# Antibody replacements against an archaeal Toprim domain protein

The target was a Toprim domain-containing protein from Archaea, possibly a single domain of it. Its site comprised two loops with adjoining strands and helices, where charged side chains lay among valines, glycines and exposed backbone.

Target sequence: MAKRLKFRSRLFEDLSNIVDKLSAESLNGVPIIVEGKRDEEGLRRAGVKGEIIQVKSIRGLRRLFEKRDVKRVILLPDLDSEGERLTKILIQSLEGVVGEIDLSYRKRLMEFKRYGLIEMESLDKLLNRLRPVRR

Starting antibody Fv: VH: QVQLVQSGAEVKKPGASVKVSCKASGYTFTSYWMHWVRQAPGQGLEWMGYIKPVTGITNYHQNFKDRVTMTRDTSISTAYMELSRLRSDDTAVYYCARYFFVRDGDNYSYPWGQGTTVTVSS VL: DIVMSQSPSSLSASVGDRVTITCKSSQSLSLGKYGPGLLAWYQQKPGKSPKLLIYWASSRGSGVPDRFSGSGSGTDFTLTISSLQPEDFATYYCQQTLKGETFGQGTKLEIK

The predicted pose of the binder on its target:
């Protein structure tokens, strides 16, 4: 019982830390790229506060960044095979246009697929499910 | 394996121009920004600007904006920095540097060229 | 421009010493309360190109020994070398990466 509560608390802490770091990056002007409106809303509900940009078109996104001094972007397509395909397309389109393309948050979130995290729109629901019982 | 190899030392008179080259190897040249930084004798590092090799778009520090031109030739993976209307206080070592990296982890590597000494004397 | 001020400008120390070098920026390099500072530290030996030590205020670059650590946020940043080695005698520069790039004037670390 105590061992099970400590395990869930650790998972919640790990996921919360990822969200906190995402929010901190976004507030410092690092755009977070997601697939759609529901994904953006999911990240907002989870506590991400800075700039989030939906992919409406690949060419449009590239044009948006060409003239900006964008040192870094974070890519967060869905954690499925379609999201992986989009990730590759985004890398090909944005490399050299932005300073750095960060895949590390998506990679860390892949560890949570076994707990039901596929789409960014579901992030807040997973956080709520993992939240420790009050002591 | 990543290398940035710069052109040789230059001696110039005041009022002339200098063009320093930086040849990249061991990585995809168009995927990363190229920065130029100089260091006068006994002094610190001074950022001059960068170029985005994929597009040719540049961002110059205001102190150099009137006199610097950064270009590249993607067919030979080479970046160039030209500084015009040289003064004696432009005497420095000029470096190219690749700062950023496509990441899926936490480790960073920022390769620098070996430097090009430019001496401006009358 | 964001001005970067390092202190001290020079420092004498012995092998095995713990040293700290500070860097102050004219404006915050962290836009949020908990965001990473957009500051890097470099080591430069005579006749050599600079080498990245620390990025984002506290993250070590590839291959950098763990005796090098960075800390700080906002406008105040510190590089710490926990136990000096003979190869650590060099000049150290901070660099802001928030808006353009700006280096501090350098700190020369010499053998006592």
């Amino acid at each position: 019982m105590a061992k099970r509560l400590k395990f869930r608390s650790r998972l919640f802490e790990d996921l919360s830390n990822i969200v906190d770091k995402l929010s901190a990056e976004s507030l410092n002007g690092v755009p977070i790229i997601v697939e759609g409106k529901r994904d953006e809303e999911g990240l907002r509900r989870a506590g991400v506060k800075g700039e989030i940009i939906q992919v409406k078109s690949i060419r449009g996104l590239r044009r948006l960044f060409e003239k900006r001094d964008v040192k870094r972007v974070i890519l967060l397509p869905d954690l499925d095979s379609e999201g992986e395909r989009l990730t590759k397309i985004l890398i090909q389109s944005l490399e050299g246009v932005v300073g750095e393309i960060d895949l590390s948050y998506r990679k860390r979130l892949m560890e949570f697929k076994r707990y039901g995290l596929i789409e960014m729109e579901s992030l807040d629901k997973l956080l709520n499910r993992l939240r420790p019982v009050r002591r | 394996q990543v290398q940035l190899v710069q052109s040789g030392a230059e001696v110039k008179k005041p009022g002339a121009s200098v063009k320093v080259s930086c040849k990249a190897s061991g990585y995809t040249f168009t995927s990363y920004w190229m920065h130029w930084v100089r260091q006068a004798p006994g002094q610190g590092l001074e950022w001059m600007g960068y170029i985005k090799p994929v597009t040719g778009i540049t961002n110059y520090h205001q102190n150099f904006k009137d006199r610097v031109t950064m270009t590249r030739d993607t067919s030979i993976s080479t970046a160039y920095m030209e500084l015009s209307r040289l003064r004696s206080d432009d005497t420095a070592v000029y470096y190219c540097a690749r700062y950023f990296f496509v990441r899926d982890g936490d480790n960073y590597s920022y390769p620098w060229g070996q430097g090009t000494t430019v001496t401006v004397s009358s | 421009d964001i001005v970067m001020s390092q202190s001290p400008s020079s420092l004498s120390a012995s092998v095995g010493d713990r040293v700290t070098i500070t860097c102050k920026s004219s404006q915050s390099l962290s836009l949020g309360k908990y965001g990473p500072g957009l500051l890097a530290w470099y080591q430069q030996k005579p006749g050599k190109s600079p080498k990245l030590l620390i990025y984002w205020a506290s993250s070590r670059g590839s291959g950098v020994p763990d005796r090098f650590s960075g800390s700080g946020s906002g406008t105040d940043f510190t590089l710490t070398i926990s136990s000096l080695q003979p190869e650590d005698f060099a000049t150290y520069y901070c660099q802001q990466t928030l808006k353009g790039e700006t280096f501090g004037q350098g700190t020369k670390l010499e053998i006592k």

All structures and binding outcomes described here were predicted by computation, not measured. Antibody residues carry H: (heavy) or L: (light) and are numbered sequentially along each chain; target residues have no prefix. Each mutant was made from the parent, the best design up to that point.

## S to T at position H:31, W to N at position H:33

The mutant with H:T31 and H:N33 was far inferior by the score. In CDR-H1, H:S31 had hydrogen-bonded to E95 and G96, while H:W33 had covered V70, K71 and V97 to G99 and bonded to the G96 and V98 backbone. No reliable complex emerged. Losing the broad indole ring was a likely cause, although neither replacement was tested alone.

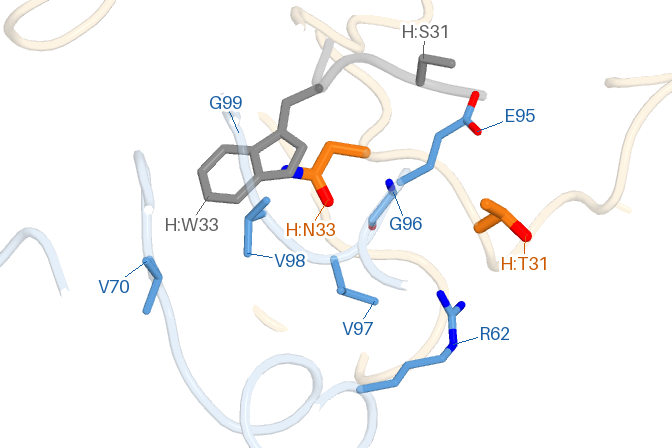
Replacements H:T31 and H:N33 near V70 and E95 to G99, with old side chains gray, new ones orange and target residues blue. Dashes in these pictures mark polar contacts in a single prediction; some don't hold up in repeat predictions, and the text doesn't count them.

## R to E at position H:103, L to I at position L:31

Combining H:E103 with L:I31 proved inferior by the score. H:R103 in CDR-H3 had formed a salt bridge with E100 and backbone bonds with I101 and L103, despite lying near the positive R72. L:L31 in CDR-L1 had rested against N28. The mutant could not be placed confidently, and either charge reversal or altered branching might have contributed.

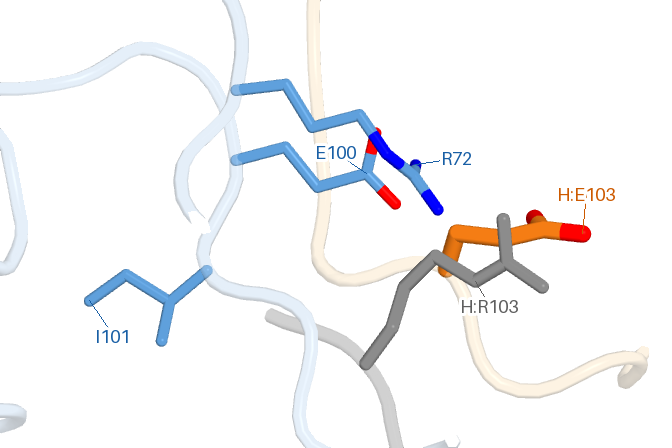
Replacement H:E103 with R72, E100 and I101.

## N to M at position H:59

H:M59 was superior by the score and was carried forward. In CDR-H2, asparagine had only grazed D69, whereas methionine packed against it. L:G100 also gained a backbone hydrogen bond to D69, while H:F100 lost its packing on E100. The longer, flexible side chain probably helped seat the D69 loop.

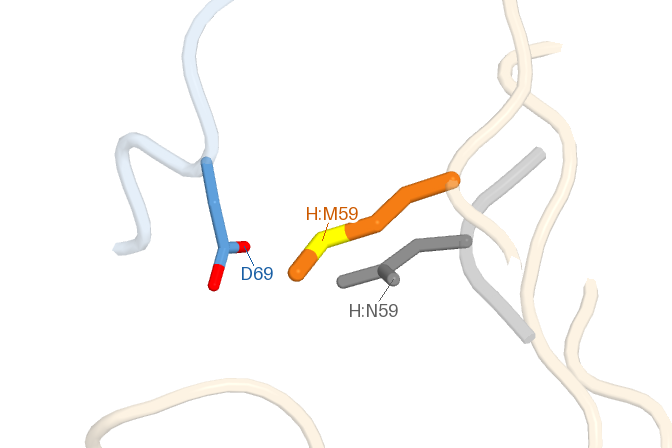
Replacement H:M59 beside D69.

## R to S at position H:103, Y to W at position L:34

By the score, H:S103 with L:W34 was far inferior to the new parent. There, H:R103 had paired with E95 and packed against L103, and L:Y34 had lain on D20 and K21. With no dependable pose for the mutant, the effects of a shortened side chain and an enlarged ring could not be separated.

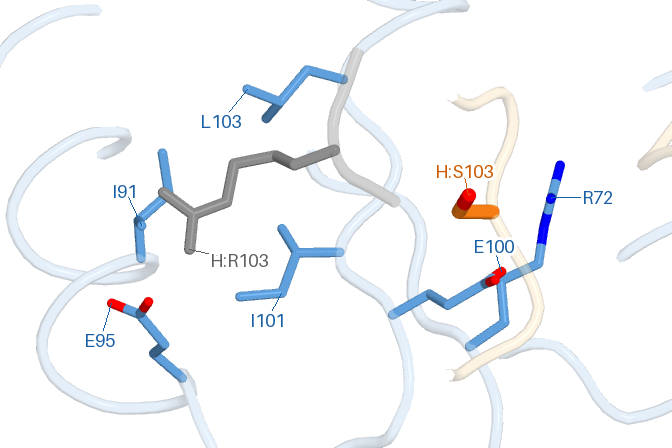
Replacement H:S103, laid onto the parent's pose, near E95, E100 and L103.

## K to D at position H:52, D to L at position H:104

H:D52 and H:L104 together gave a far inferior score. H:K52 in CDR-H2 had hydrogen-bonded to the backbone of F65, E66, R68 and V97, and H:D104 had leaned on L103. No convincing complex was predicted. Lysine can donate hydrogen bonds to backbone carbonyls, which aspartate would be expected to repel.

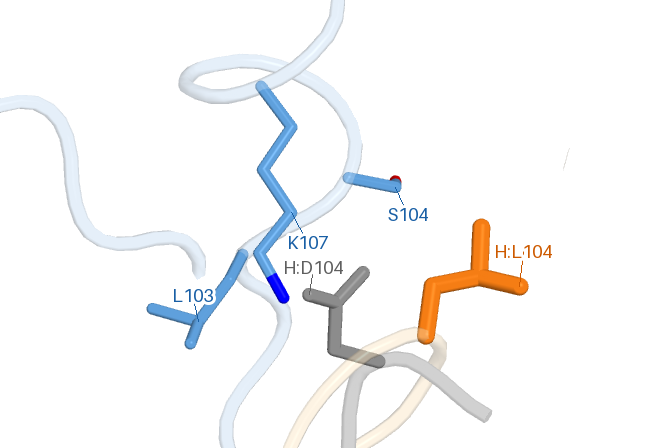
Replacement H:L104 with L103, S104 and K107.

## K to H at position H:52

On its own, H:H52 was far inferior by the score. The antibody no longer had a trustworthy placement. Histidine is shorter than lysine and mostly neutral, so, like aspartate, it probably could not supply the positive group that linked the backbones of both target loops.

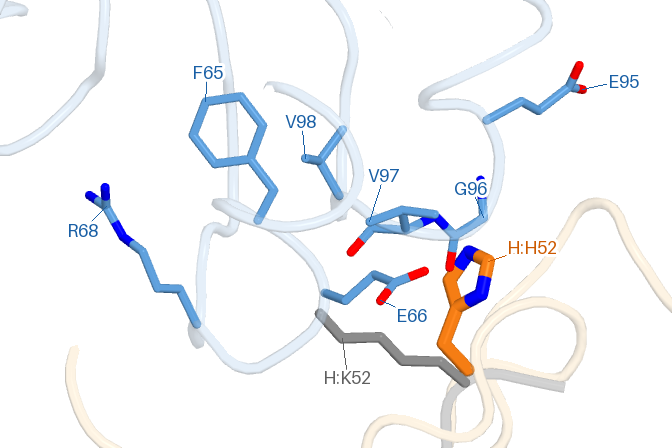
Replacement H:H52, laid onto the parent's pose, among F65, E66, R68 and V97.

## D to L at position H:104

H:L104 alone left the score essentially unchanged, and the parent stayed. Packing against L103 gave way to a glancing contact with E100. This tolerance suggested that H:D52 had caused the large drop in the earlier pair.

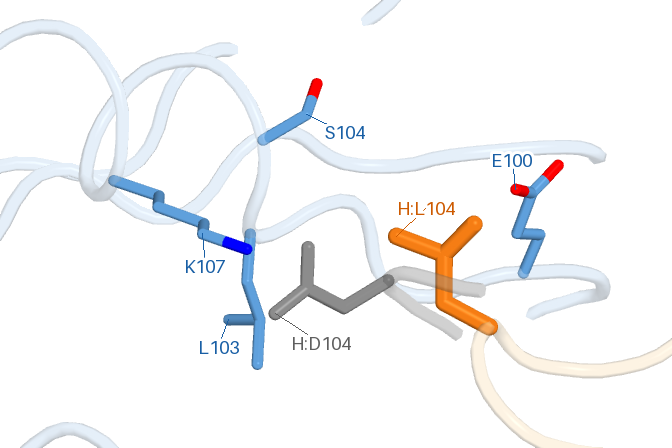
Replacement H:L104 near E100, L103 and K107.

## R to M at position H:103, P to W at position L:36

The H:M103 and L:W36 mutant scored about level with the parent and was not kept. Methionine gave up the E95 salt bridge and packed on I101 instead of L103. Where proline had brushed R72, tryptophan met K21, E25 and Y105, and L:K33 gained a salt bridge with D20. Gains and losses may have cancelled.

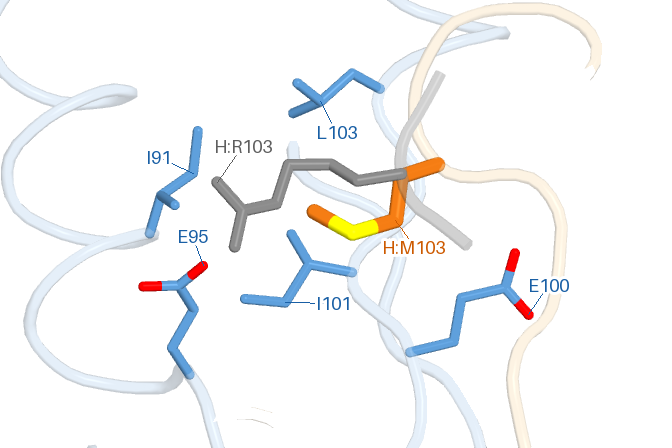
Replacement H:M103 with E95, I101 and L103.

## L to Y at position L:31, G to Q at position L:32

L:Y31 with L:Q32 was superior by the score, and both joined H:M59 in the parent. Leucine had contacted N28 and V30; tyrosine lay against L27 and N28, with a backbone hydrogen bond to N28. Glycine had skimmed A24 and N28, while glutamine made no lasting contact. The ring may have suited this helix end, but glutamine could also have reshaped CDR-L1.

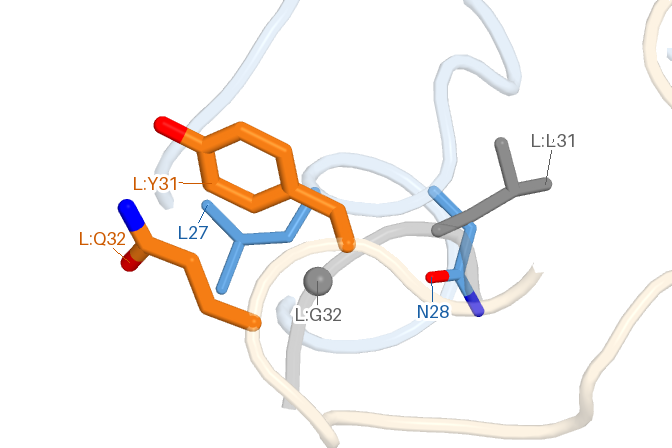
Replacements L:Y31 and L:Q32 near L27 and N28, with the old binder laid onto the new pose.

## I to K at position H:57

Introducing H:K57 made the design far inferior by the score. Isoleucine in CDR-H2 had packed against E66, and the mutant had no reliable pose. Although lysine might have paired with that glutamate, the position apparently needed nonpolar packing, or disfavored another positive charge near K67.

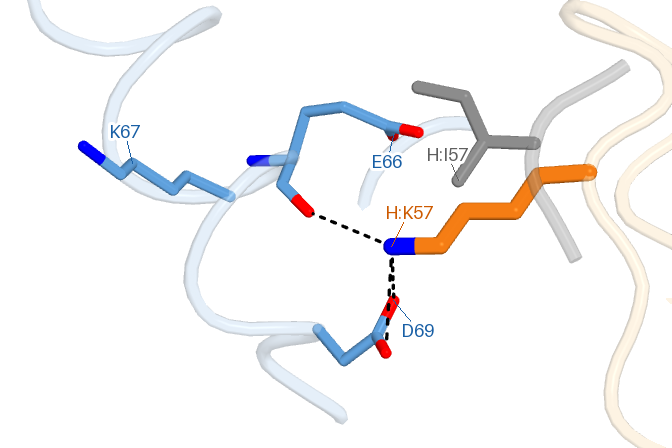
Replacement H:K57 with E66, K67 and D69.

## F to L at position H:101, L to Y at position L:38

The score hardly moved with H:L101 and L:Y38, so neither was retained. H:101 lost a faint contact with E100, which H:V102 now packed against. Unlike the leucine before it, L:Y38 reached N28 and hydrogen-bonded to its backbone. These added contacts brought no net predicted benefit.

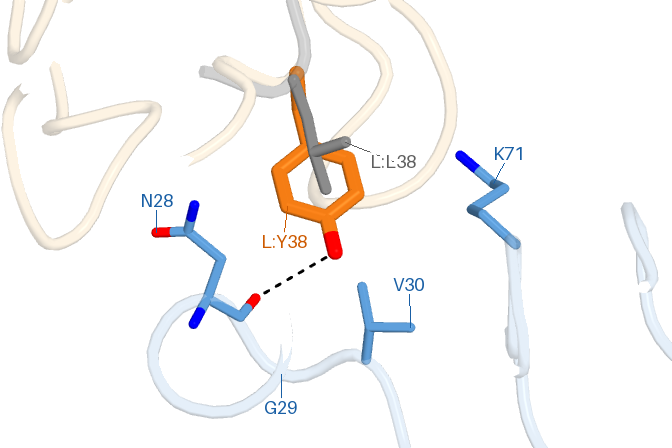
Replacement L:Y38 near N28, G29, V30 and K71.

## L to Y at position L:38

Tested singly, L:Y38 was comparable to the parent by the score and was not adopted. It packed on N28, but L:Y31 stopped doing so, suggesting that one tyrosine merely took over from the other.

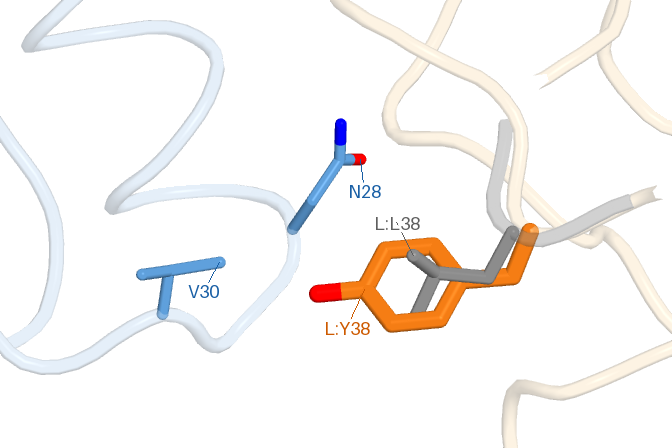
Replacement L:Y38 beside N28 and V30.

## D to G at position H:104, Y to I at position H:110

An inferior score followed from H:G104 with H:I110. H:104 lost a marginal contact with K107, and neither residue at H:110 engaged the target steadily. Elsewhere, L:Y31 came away from L27. Direct contacts explained little; the shape or flexibility of CDR-H3 may have changed.

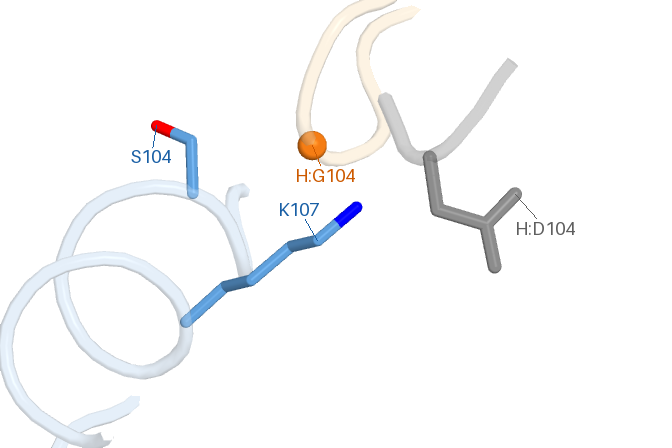
Replacement H:G104 with S104 and K107.

## S to G at position H:31, T to V at position L:97

H:G31 paired with L:V97 was inferior by the score. Glycine kept only a light touch on E95 and G96, where serine had hydrogen-bonded to both. In CDR-L3, valine preserved threonine's backbone bond to K71. The contacts pointed toward H:31, though its effect was not isolated.

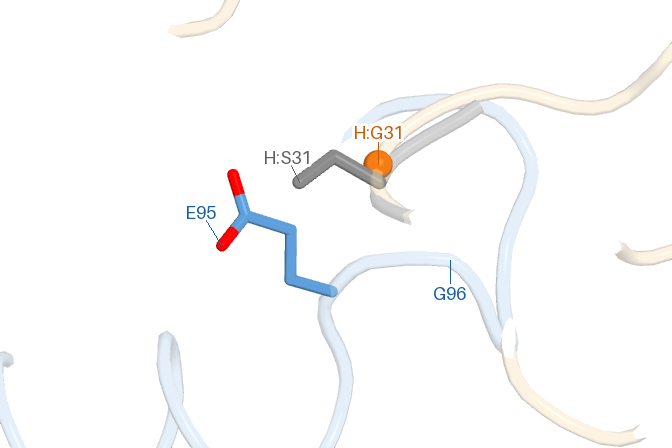
Replacement H:G31 beside E95 and G96.

## Y to W at position L:34

By the score, L:W34 alone was inferior. Tyrosine had just reached A24 in this parent, and tryptophan found no stable partner. L:Q32 gained a backbone bond with L27, and L:P36 settled against A24 and N28, so the contacts did not readily explain the decline.

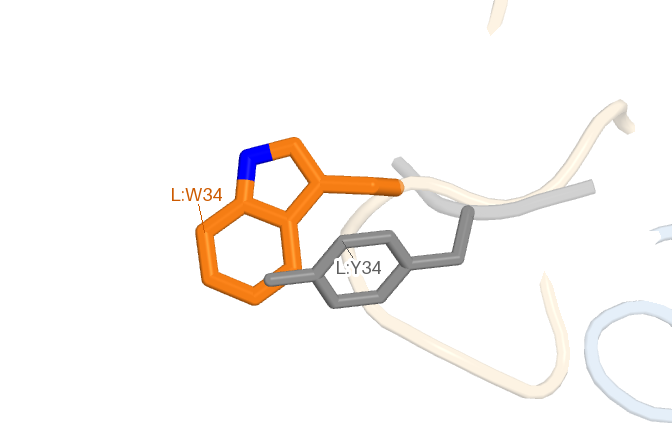
Replacement L:W34, with the old binder laid onto the new pose and no target residue close enough to draw.

## S to F at position H:31, G to K at position L:100

The mutant carrying H:F31 and L:K100 was far inferior by the score. Phenylalanine still packed on E95 but lacked serine's hydrogen bonds, and L:K100 lost glycine's backbone bonds to D69 and K71. A new salt bridge from H:R103 to E95 did not compensate. Bulk at either position may have prevented close backbone approach.

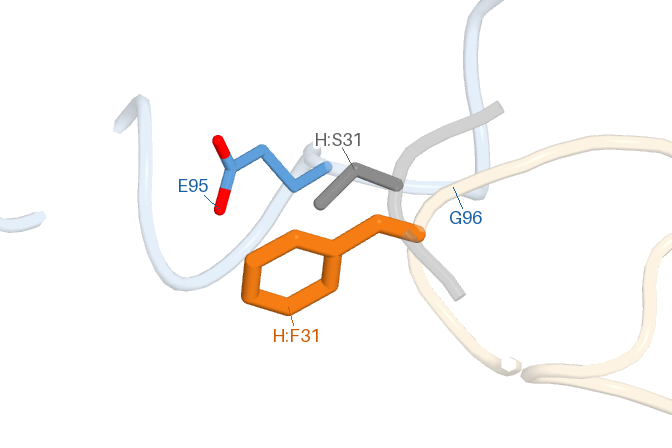
Replacement H:F31 with E95 and G96.

## The final design

The best design combined N to M at position H:59, L to Y at position L:31 and G to Q at position L:32. It was far superior to the start by the score, with moderate confidence in its predicted interface.

Final sequence: VH: QVQLVQSGAEVKKPGASVKVSCKASGYTFTSYWMHWVRQAPGQGLEWMGYIKPVTGITMYHQNFKDRVTMTRDTSISTAYMELSRLRSDDTAVYYCARYFFVRDGDNYSYPWGQGTTVTVSS VL: DIVMSQSPSSLSASVGDRVTITCKSSQSLSYQKYGPGLLAWYQQKPGKSPKLLIYWASSRGSGVPDRFSGSGSGTDFTLTISSLQPEDFATYYCQQTLKGETFGQGTKLEIK

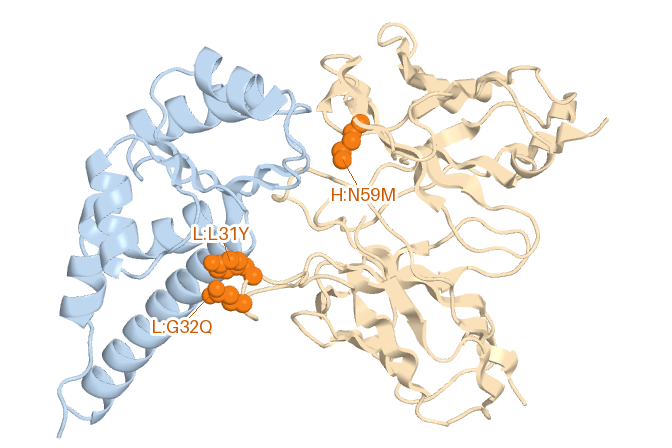
The final complex, with the target pale blue, the binder pale orange and side chains that differ from the start as orange spheres.

## What this target wanted from a binder

The predictions favored a heavy chain that gripped both target loops: a broad aromatic at H:33, a long positive hydrogen-bond donor at H:52, and a small hydroxyl side chain at H:31. Around these, nonpolar H:V54, H:I57 and H:M59 packed on V97, E66 and D69 respectively, and H:Y50 hydrogen-bonded to D69.

In the light chain, they favored L:Y31 against L27 and N28, accompanied by L:Q32. CDR-L3 held K71 through backbone bonds from L:T97 and the small L:G100, plus a salt bridge from the acidic L:E101.

CDR-H3 was less clear-cut: H:R103 changed acidic partners between models, ending on D102, and H:104 tolerated leucine. The predictions argued against replacing H:K52, or placing lysine at H:57 or tryptophan at L:34. On the weaker evidence of paired replacements, they also disfavored shrinking H:W33, changing H:S31 or enlarging L:G100. Extra peripheral contacts, as at L:38, did not by themselves improve predicted binding.